The target is an antitoxin from Bacillota.

Target sequence, possibly a single domain: MPNIKPISDLRNYTSVVKEVNYGSRVYLTKNGHGQIAMINMQELDDLEKQLALYRFQIEMQKGEQSIATEGTISSKELRKELGI

Starting nanobody, numbered sequentially along the chain: DVQLVESGGGSVQAGGSLRLSCAASGKDFSRFVLGWFRQAPGKEREGVAAGTIGSPLTYYADSVKGRFTVSLDNAENTVYLQMNSLKPEDTALYYCAAFRFTVPGGRVDFIEAYWGQGTQVTVSS

In silico complex, binder last:
Amino acid sequence: MPNIKPISDLRNYTSVVKEVNYGSRVYLTKNGHGQIAMINMQELDDLEKQLALYRFQIEMQKGEQSIATEGTISSKELRKELGI
Amino acid sequence: DVQLVESGGGSVQAGGSLRLSCAASGKDFSRFVLGWFRQAPGKEREGVAAGTIGSPLTYYADSVKGRFTVSLDNAENTVYLQMNSLKPEDTALYYCAAFRFTVPGGRVDFIEAYWGQGTQVTVSS
């Protein structure tokens, strides 16, 4: 059920933009091949926040496991990589 | 200047509750992971809880799940940690922290980090 349009539909960009809402993306194609995806800015922001928190969680778990397994490889190394 | 100022620490009996606050200022924090770390004497600093402004998704260390709740108030630029059912092993210096992220090419990079000075929590048995 993806909303797929030829890229030439951007000649009437107002019509295309109206279809892009939270949870409703538009995919633009050229010769049947995907070129660009249009996504609501808040939806993209929410996805990136979820990715950041998951990456943060993974790095915290790695640090704790490294302390238990490898001695001093720890939250200190994560802090260093995060510029603290 | 970015500042993170913690408050709300203190001494409490086991089973008690405390609420920590962190006033954040000096930047727009909408693209930061914000949260709490703690460091007990003789131990490495560890993550406790974290989240982002405008998202309900949160992280908790396994040792605090079900007892601690992190919340973020965008209007007040304040991060809270509600700590219930406190145990002596929760005794530590608690730090507020903020980590700026970007997602170039679909990978998360943390590019700035800020830390508060810490607030002491002591839980007696």
């Amino acid at each position: 059920m993806p909303n797929i349009k030829p890229i030439s539909d951007l000649r009437n960009y107002t019509s295309v933009v109206k279809e892009v809402n939270y949870g409703s993306r538009v995919y633009l194609t050229k010769n049947g091949h995907g070129q660009i995806a249009m996504i609501n800015m808040q939806e993209l922001d929410d996805l990136e926040k979820q990715l950041a928190l998951y990456r943060f969680q993974i790095e915290m778990q790695k640090g704790e496991q490294s302390i238990a397994t490898e001695g001093t490889i720890s939250s200190k190394e994560l802090r260093k990589e995060l510029g603290i | 200047d970015v500042q993170l100022v913690e408050s709300g620490g203190g001494s409490v009996q086991a089973g008690g509750s405390l609420r920590l606050s962190c006033a954040a200022s000096g930047k727009d924090f909408s693209r930061f992971v914000l949260g709490w770390f703690r460091q007990a004497p003789g131990k490495e600093r560890e993550g406790v809880a974290a989240g982002t402004i405008g998202s309900p998704l949160t992280y908790y260390a396994d040792s605090v799940k079900g007892r601690f709740t992190v919340s973020l108030d965008n209007a007040e630029n304040t991060v809270y940690l509600q700590m219930n059912s406190l145990k002596p092993e929760d005794t530590a210096l608690y730090y507020c922290a903020a980590f700026r992220f970007t997602v170039p090419g679909g990978r998360v990079d943390f590019i700035e980090a800020y830390w508060g000075q810490g607030t002491q929590v002591t839980v007696s048995s």

All structures here are computed, and every gain, loss or tie in binding is a prediction rather than a measurement.

## Variant 1

Q: The binder's Gly54 (CDR2) grazes the target's Asp46 and Lys49. In CDR3, Phe110 rests on target Arg55 and Phe56, and Ala113 on Leu82. Does G54M/F110L/A113S leave predicted binding unchanged?

A: No, it falls sharply, and no reliable bound structure emerges. Losing the ring at 110 may matter, but the three substitutions cannot be separated.

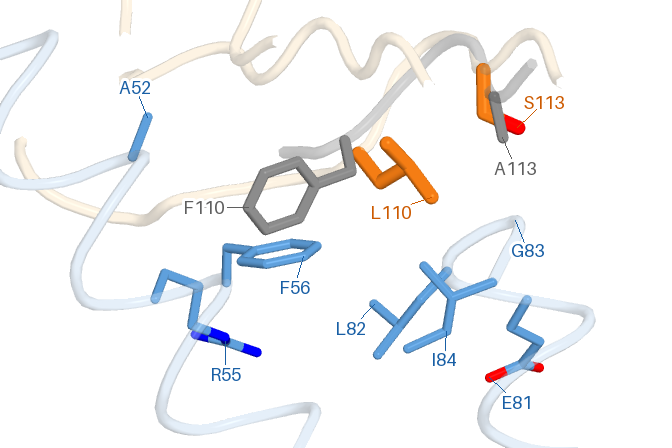
F110L and A113S near target Arg55, Phe56 and Leu82, with old side chains gray, new ones orange and target residues blue. These views use one predicted model apiece and draw its polar contacts as dashes; the text counts only contacts that most of the models share.

## Variant 2

Q: The binder's Arg31 (CDR1) forms salt bridges with target Asp45 and Glu48, Leu57 (CDR2) touches Gln50, and Tyr114 (CDR3) has no stable partner. Claim: R31G/L57K/Y114N is predicted to bind better than the running best. Agree or disagree?

A: Disagree; it is predicted to bind far worse, with its placement uncertain. Glycine cannot form salt bridges, which is one plausible cause.

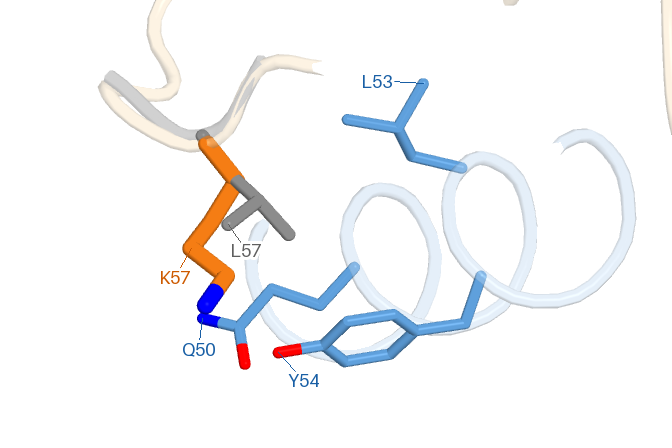
L57K overlaid on the earlier pose, near target Gln50, Leu53 and Tyr54.

## Variant 3

Q: The binder's Ser30 (CDR1) brushes target Lys49, while Ala50 (CDR2) and Phe99 (CDR3) lie against Phe56, with Phe99 also reaching Leu82. Will S30N/A50D/F99A let the binder engage the target more strongly?

A: No, less strongly in the prediction, and without a trustworthy pose. Adding a charge and removing a ring could both spoil the nonpolar setting of target Phe56.

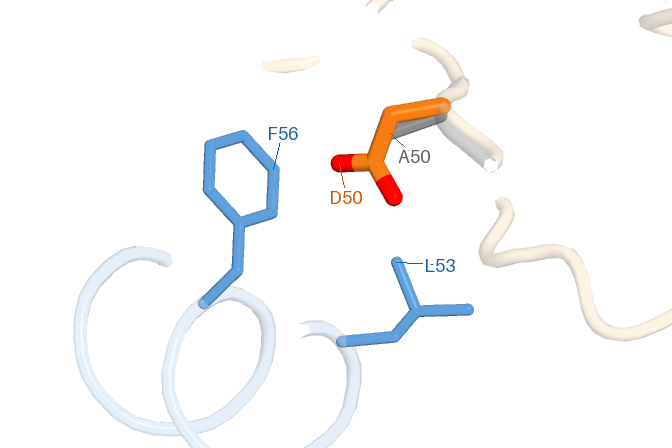
A50D overlaid on the earlier pose, near target Leu53 and Phe56.

## Variant 4

Q: The binder's Ile53 (CDR2) hydrogen-bonds through its backbone to target Lys49. Hypothetically, would I53A make binding worse or better?

A: Worse, as modelled. The hydrogen bond survives, but the binder's Tyr59 loses contact with target Leu53. The larger side chain may help hold CDR2 in shape.

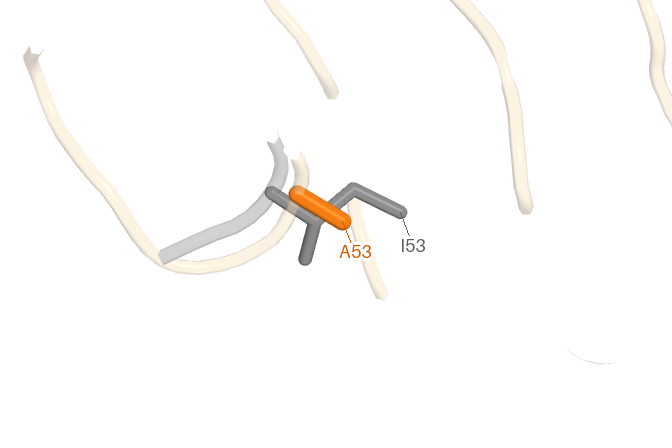
I53A with the old binder overlaid on the new pose, and no target residue close enough to draw.

## Variant 5

Q: The binder's Thr52 (CDR2) leans on target Lys49, Gly54 skims Asp46 and Lys49, and Phe101 (CDR3) covers Glu48, Lys49 and Ala52. Would you expect T52S/G54D/F101L to destabilise the complex?

A: Yes, it is likely much less stable, and no dependable arrangement is found. Two side chains shrink and an acid arrives near target Asp46; any of these could contribute.

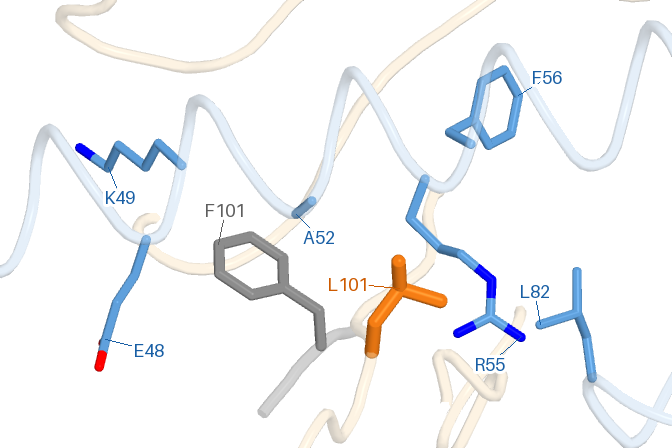
F101L overlaid on the earlier pose, near target Glu48, Lys49 and Ala52.

## Variant 6

Q: The binder's Leu57 meets target Gln50, Phe99 meets Phe56 and Leu82, and Ala113 also touches Leu82. How would binding shift with L57F/F99L/A113W?

A: It would likely weaken, and the docking is uncertain. Tryptophan may crowd a site that held only a methyl group, or the ring at 99 may be missed.

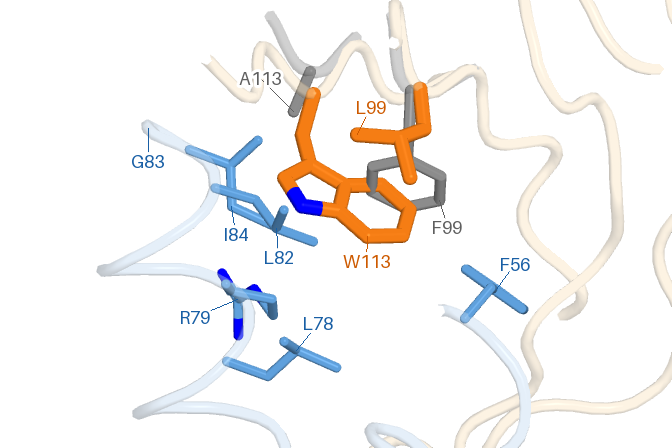
A113W and F99L overlaid on the earlier pose, near target Phe56 and Leu82.

## Variant 7

Q: The binder's Pro104 (CDR3) makes no lasting target contact. Does P104R leave predicted binding unchanged?

A: No, it goes up, and this variant replaces the starting design as the running best. Arg104 has no lasting contact either, so contacts do not explain the gain. Replacing proline might free the loop, or the positive charge might suit the target's acidic residues at a distance.

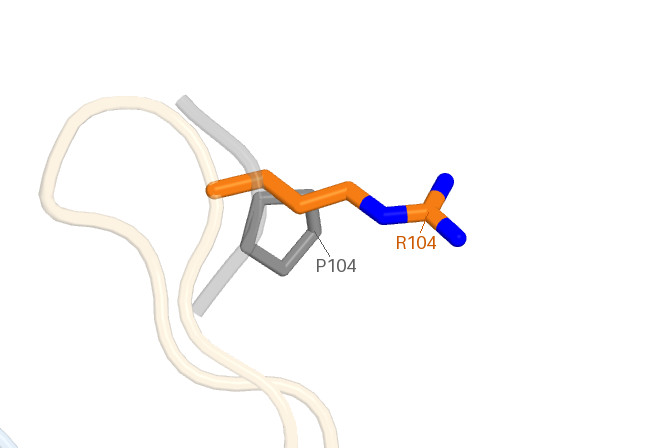
P104R with the old binder overlaid on the new pose, and no target residue close enough to draw.

## Variant 8

Q: The binder's Ala50 touches target Phe56, and Tyr59 (CDR2) spans Leu53, Phe56, Gln57 and Met60. Ala113 now has no regular partner. Claim: A50V/Y59I/A113Y is predicted to bind better than the running best. Agree or disagree?

A: Disagree; predicted binding is far worse, with no convincing pose. Extra bulk at 50 or 113 may not fit, though the change at 59 could also contribute.

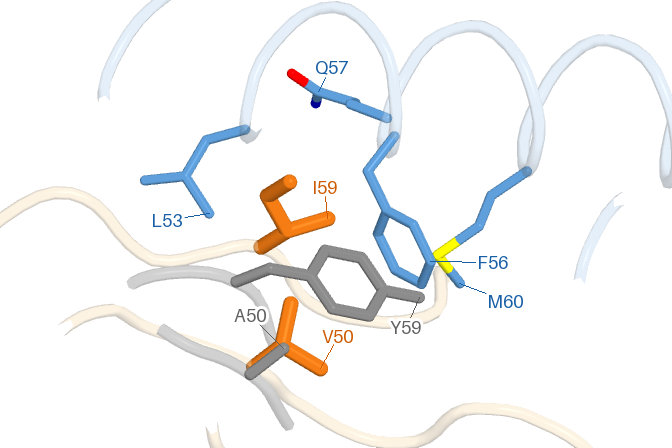
Y59I and A50V beside target Leu53, Phe56, Gln57 and Met60.

## Variant 9

Q: The binder's Ile53 still holds target Lys49 through its backbone. Will I53L let the binder engage the target more strongly?

A: No, about as strongly in the prediction, so Ile53 stays. Leucine preserves the hydrogen bond. Since alanine kept it too but fared worse, nonpolar bulk seems to matter more here than exact branching.

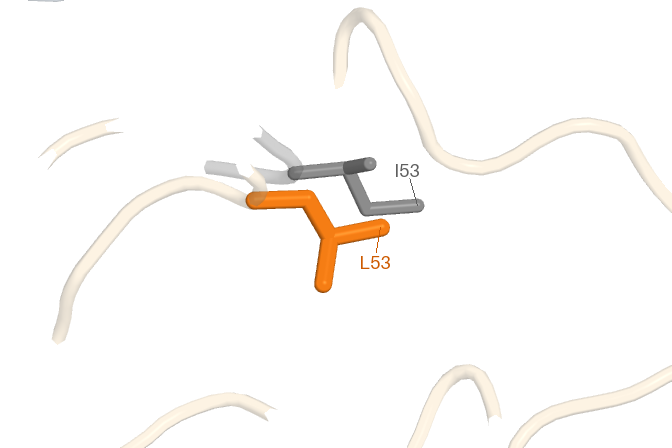
I53L, with no target residue close enough to draw.

## Variant 10

Q: The binder's Leu57 now contacts target Gln50 and Leu53, Asp109 (CDR3) has no consistent partner, and Phe110 rests on Arg55 and Phe56. Hypothetically, would L57A/D109L/F110I make binding worse or better?

A: Much worse, by the prediction. The binder shifts, Ala57 only grazes target Leu53, and Ile110 touches Ile67 in place of Arg55 and Phe56. Leu109 finds no steady partner. Thinner packing from both loops probably explains the drop.

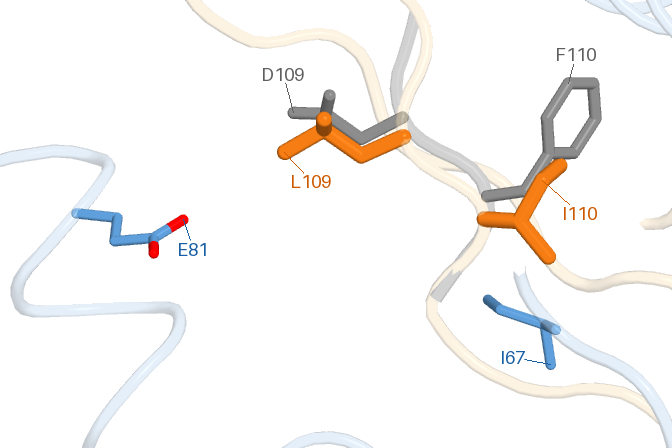
F110I and D109L near target Ile67 and Glu81, with the old binder overlaid on the new pose.

## Variant 11

Q: The binder's Val33 (CDR1) sits against target Ala52 and Phe56, and Phe101 against Lys49 and Ala52. Arg107 (CDR3) has no steady contact. Would you expect V33L/F101Y/R107Y to destabilise the complex?

A: No, stability likely stays about the same, and the running best is unchanged. Leu33 trades target Ala52 for Leu53 while keeping Phe56, Tyr101 keeps both partners, and Tyr107 stays unengaged. Similar packing probably accounts for the tie.

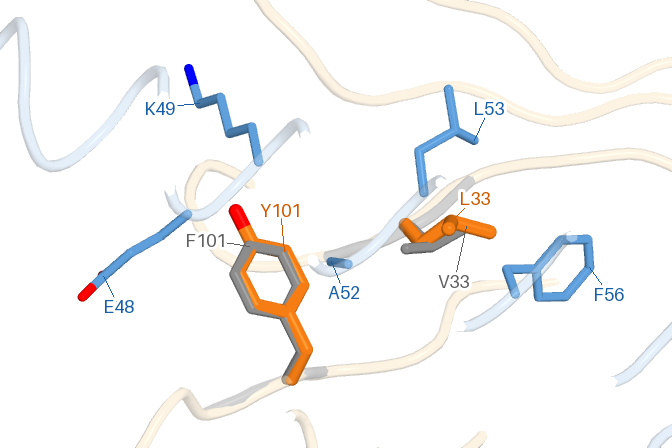
F101Y and V33L near target Lys49, Ala52, Leu53 and Phe56, with the old binder overlaid on the new pose.

## Variant 12

Q: The binder's Thr52 touches target Lys49, Tyr59 covers Leu53, Phe56, Gln57 and Met60, and Phe99 meets Phe56. How would binding shift with T52V/Y59V/F99Y?

A: It would probably strengthen, and all three substitutions join the running best. The binder repositions: Val52 adds target Leu53, Val59 keeps only Leu53 and Gln57, and Tyr99 adds Ile67. The binder's Phe110 gains a backbone-to-backbone hydrogen bond with target Glu70.

Swapping threonine's hydroxyl for a methyl should suit a leucine neighbour, and a smaller residue at 59 may permit the new seating. No substitution can be credited alone.

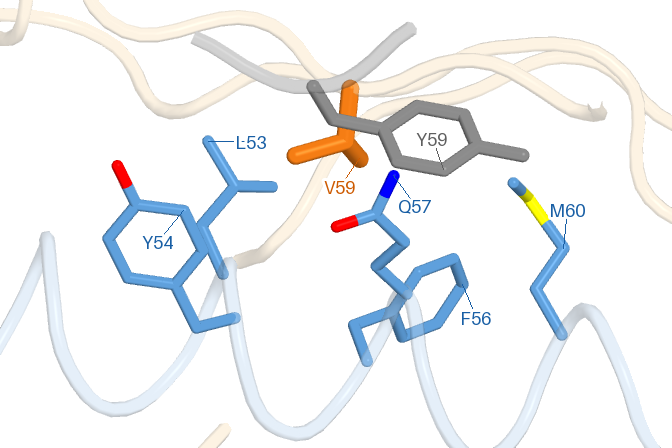
Y59V beside target Leu53, Phe56, Gln57 and Met60.

## Variant 13

Q: The binder's Val33 contacts target Ala52 and Phe56, Val52 contacts Lys49 and Leu53, and Arg107 remains unpaired. Does V33L/V52F/R107Y leave predicted binding unchanged?

A: No, it goes down. The pose moves, Leu33 again swaps target Ala52 for Leu53, Phe52 adds Ala52, and Tyr107 stays unpaired. The binder's Ser30 gains a backbone hydrogen bond to target Lys49 and Phe101 reaches Glu48. However, binder Ile53 loses its bond to Lys49, and Leu57 leaves target Leu53 and Tyr54.

The ring at 52 may push CDR2 out of place, since the other two substitutions were tolerated in variant 11, albeit on a different background.

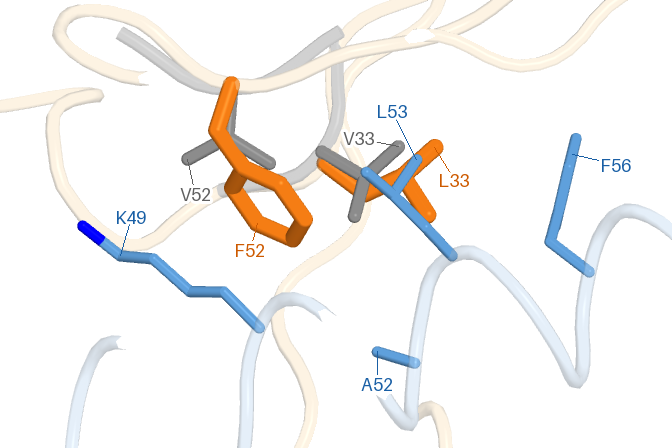
V33L and V52F near target Lys49, Ala52, Leu53 and Phe56, with the old binder overlaid on the new pose.

## Variant 14

Q: In the binder's CDR3, Arg100 has no stable contact, Gly106 brushes target Leu51, and Ile111 grazes Thr69 and Glu70. Claim: R100E/G106L/I111K is predicted to bind better than the running best. Agree or disagree?

A: Agree, it is predicted to bind better and becomes the running best. Lys111 settles against target Glu70, while Glu100 and Leu106 engage no more than their predecessors. The binder's framework Arg45 gains a salt bridge with target Glu64, Asp109 hydrogen-bonds to Thr69, and Phe110 reaches Ala52, which Val33 gives up.

Lysine plausibly suits the acidic target loop, although no salt bridge appears at 111 and the three substitutions were only tried together.

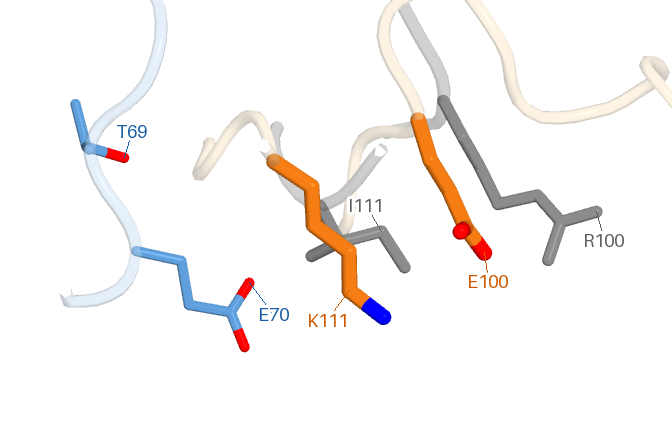
I111K and R100E, with target Thr69 and Glu70.

## Variant 15

Q: The binder's Val108 (CDR3) nestles against target Leu51, Ala52 and Arg55. Will V108F let the binder engage the target more strongly?

A: No, less strongly as computed. Phe108 has the same partners, so the contacts leave the loss unexplained. The ring may be too bulky for a spot that valine already fills.

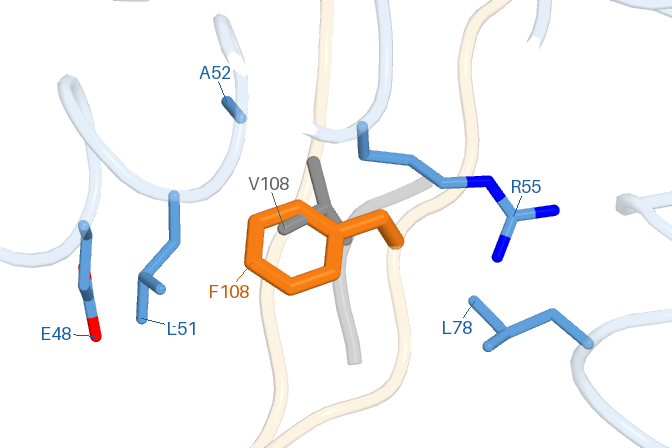
V108F beside target Leu51, Ala52 and Arg55.

## Variant 16

Q: The binder's Gly54 skims target Asp46 and Lys49, Phe101 lies on Lys49 and Ala52, and Glu112 (CDR3) touches Ala68. Hypothetically, would G54Y/F101M/E112K make binding worse or better?

A: Worse, in the prediction. Tyr54 adds no real contact, and Met101 and Lys112 only brush their former partners. The binder's Phe110 loses its backbone hydrogen bonds to target Thr69 and Glu70, and Lys111 leaves Glu70. CDR3 seems to loosen on both the helix and the loop.

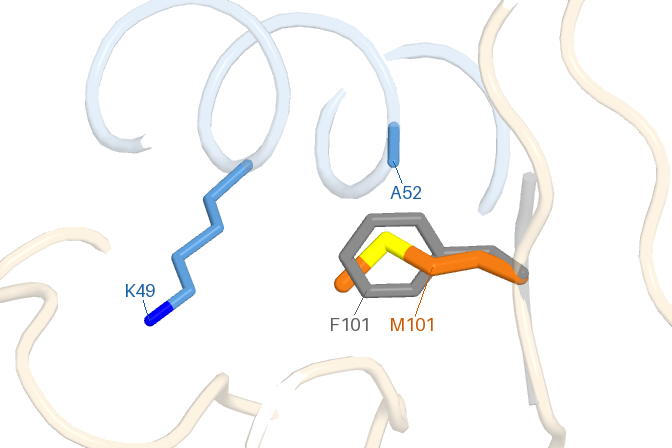
F101M near target Lys49 and Ala52, with the old binder overlaid on the new pose.

## What this target wants

The overall best is variant 14, carrying T52V/Y59V/F99Y/R100E/P104R/G106L/I111K. It is predicted to bind far better than the starting design, with moderate confidence in the modelled interface.

Final sequence: DVQLVESGGGSVQAGGSLRLSCAASGKDFSRFVLGWFRQAPGKEREGVAAGVIGSPLTVYADSVKGRFTVSLDNAENTVYLQMNSLKPEDTALYYCAAYEFTVRGLRVDFKEAYWGQGTQVTVSS

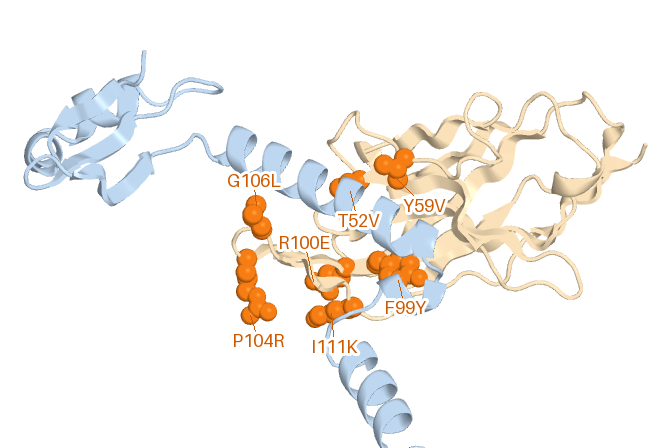
The final complex, with the target pale blue, the binder pale orange and side chains that differ from the start as orange spheres.

The predictions favor nonpolar packing around the target's helical Ala52, Leu53 and Phe56. On the binder, that means aromatic residues at 99, 101 and 110, compact ones at 50, 52 and 108, and sizeable aliphatic ones at 53 and 57. Valine can serve at 59, at least alongside Val52 and Tyr99.

Polar contacts flank this core. The binder's Arg31 pairs with target Asp45 and Glu48, binder Arg45 pairs with Glu64, and the Ile53 backbone holds Lys49. Binder residues 109 to 112 follow the target's Ala68–Glu70 loop, using hydrogen bonds from Asp109 and the Phe110 backbone, with Lys111 against Glu70. Arginine is also favored over proline at 104, despite making no steady contact.

The clearest things to avoid are alanine at binder position 53 and phenylalanine at 108, each tested alone. The predictions also lean against losing the rings at 99, 101 or 110, enlarging 50 or 54, placing a ring at 52, or removing Arg31, though that evidence comes only from combined substitutions.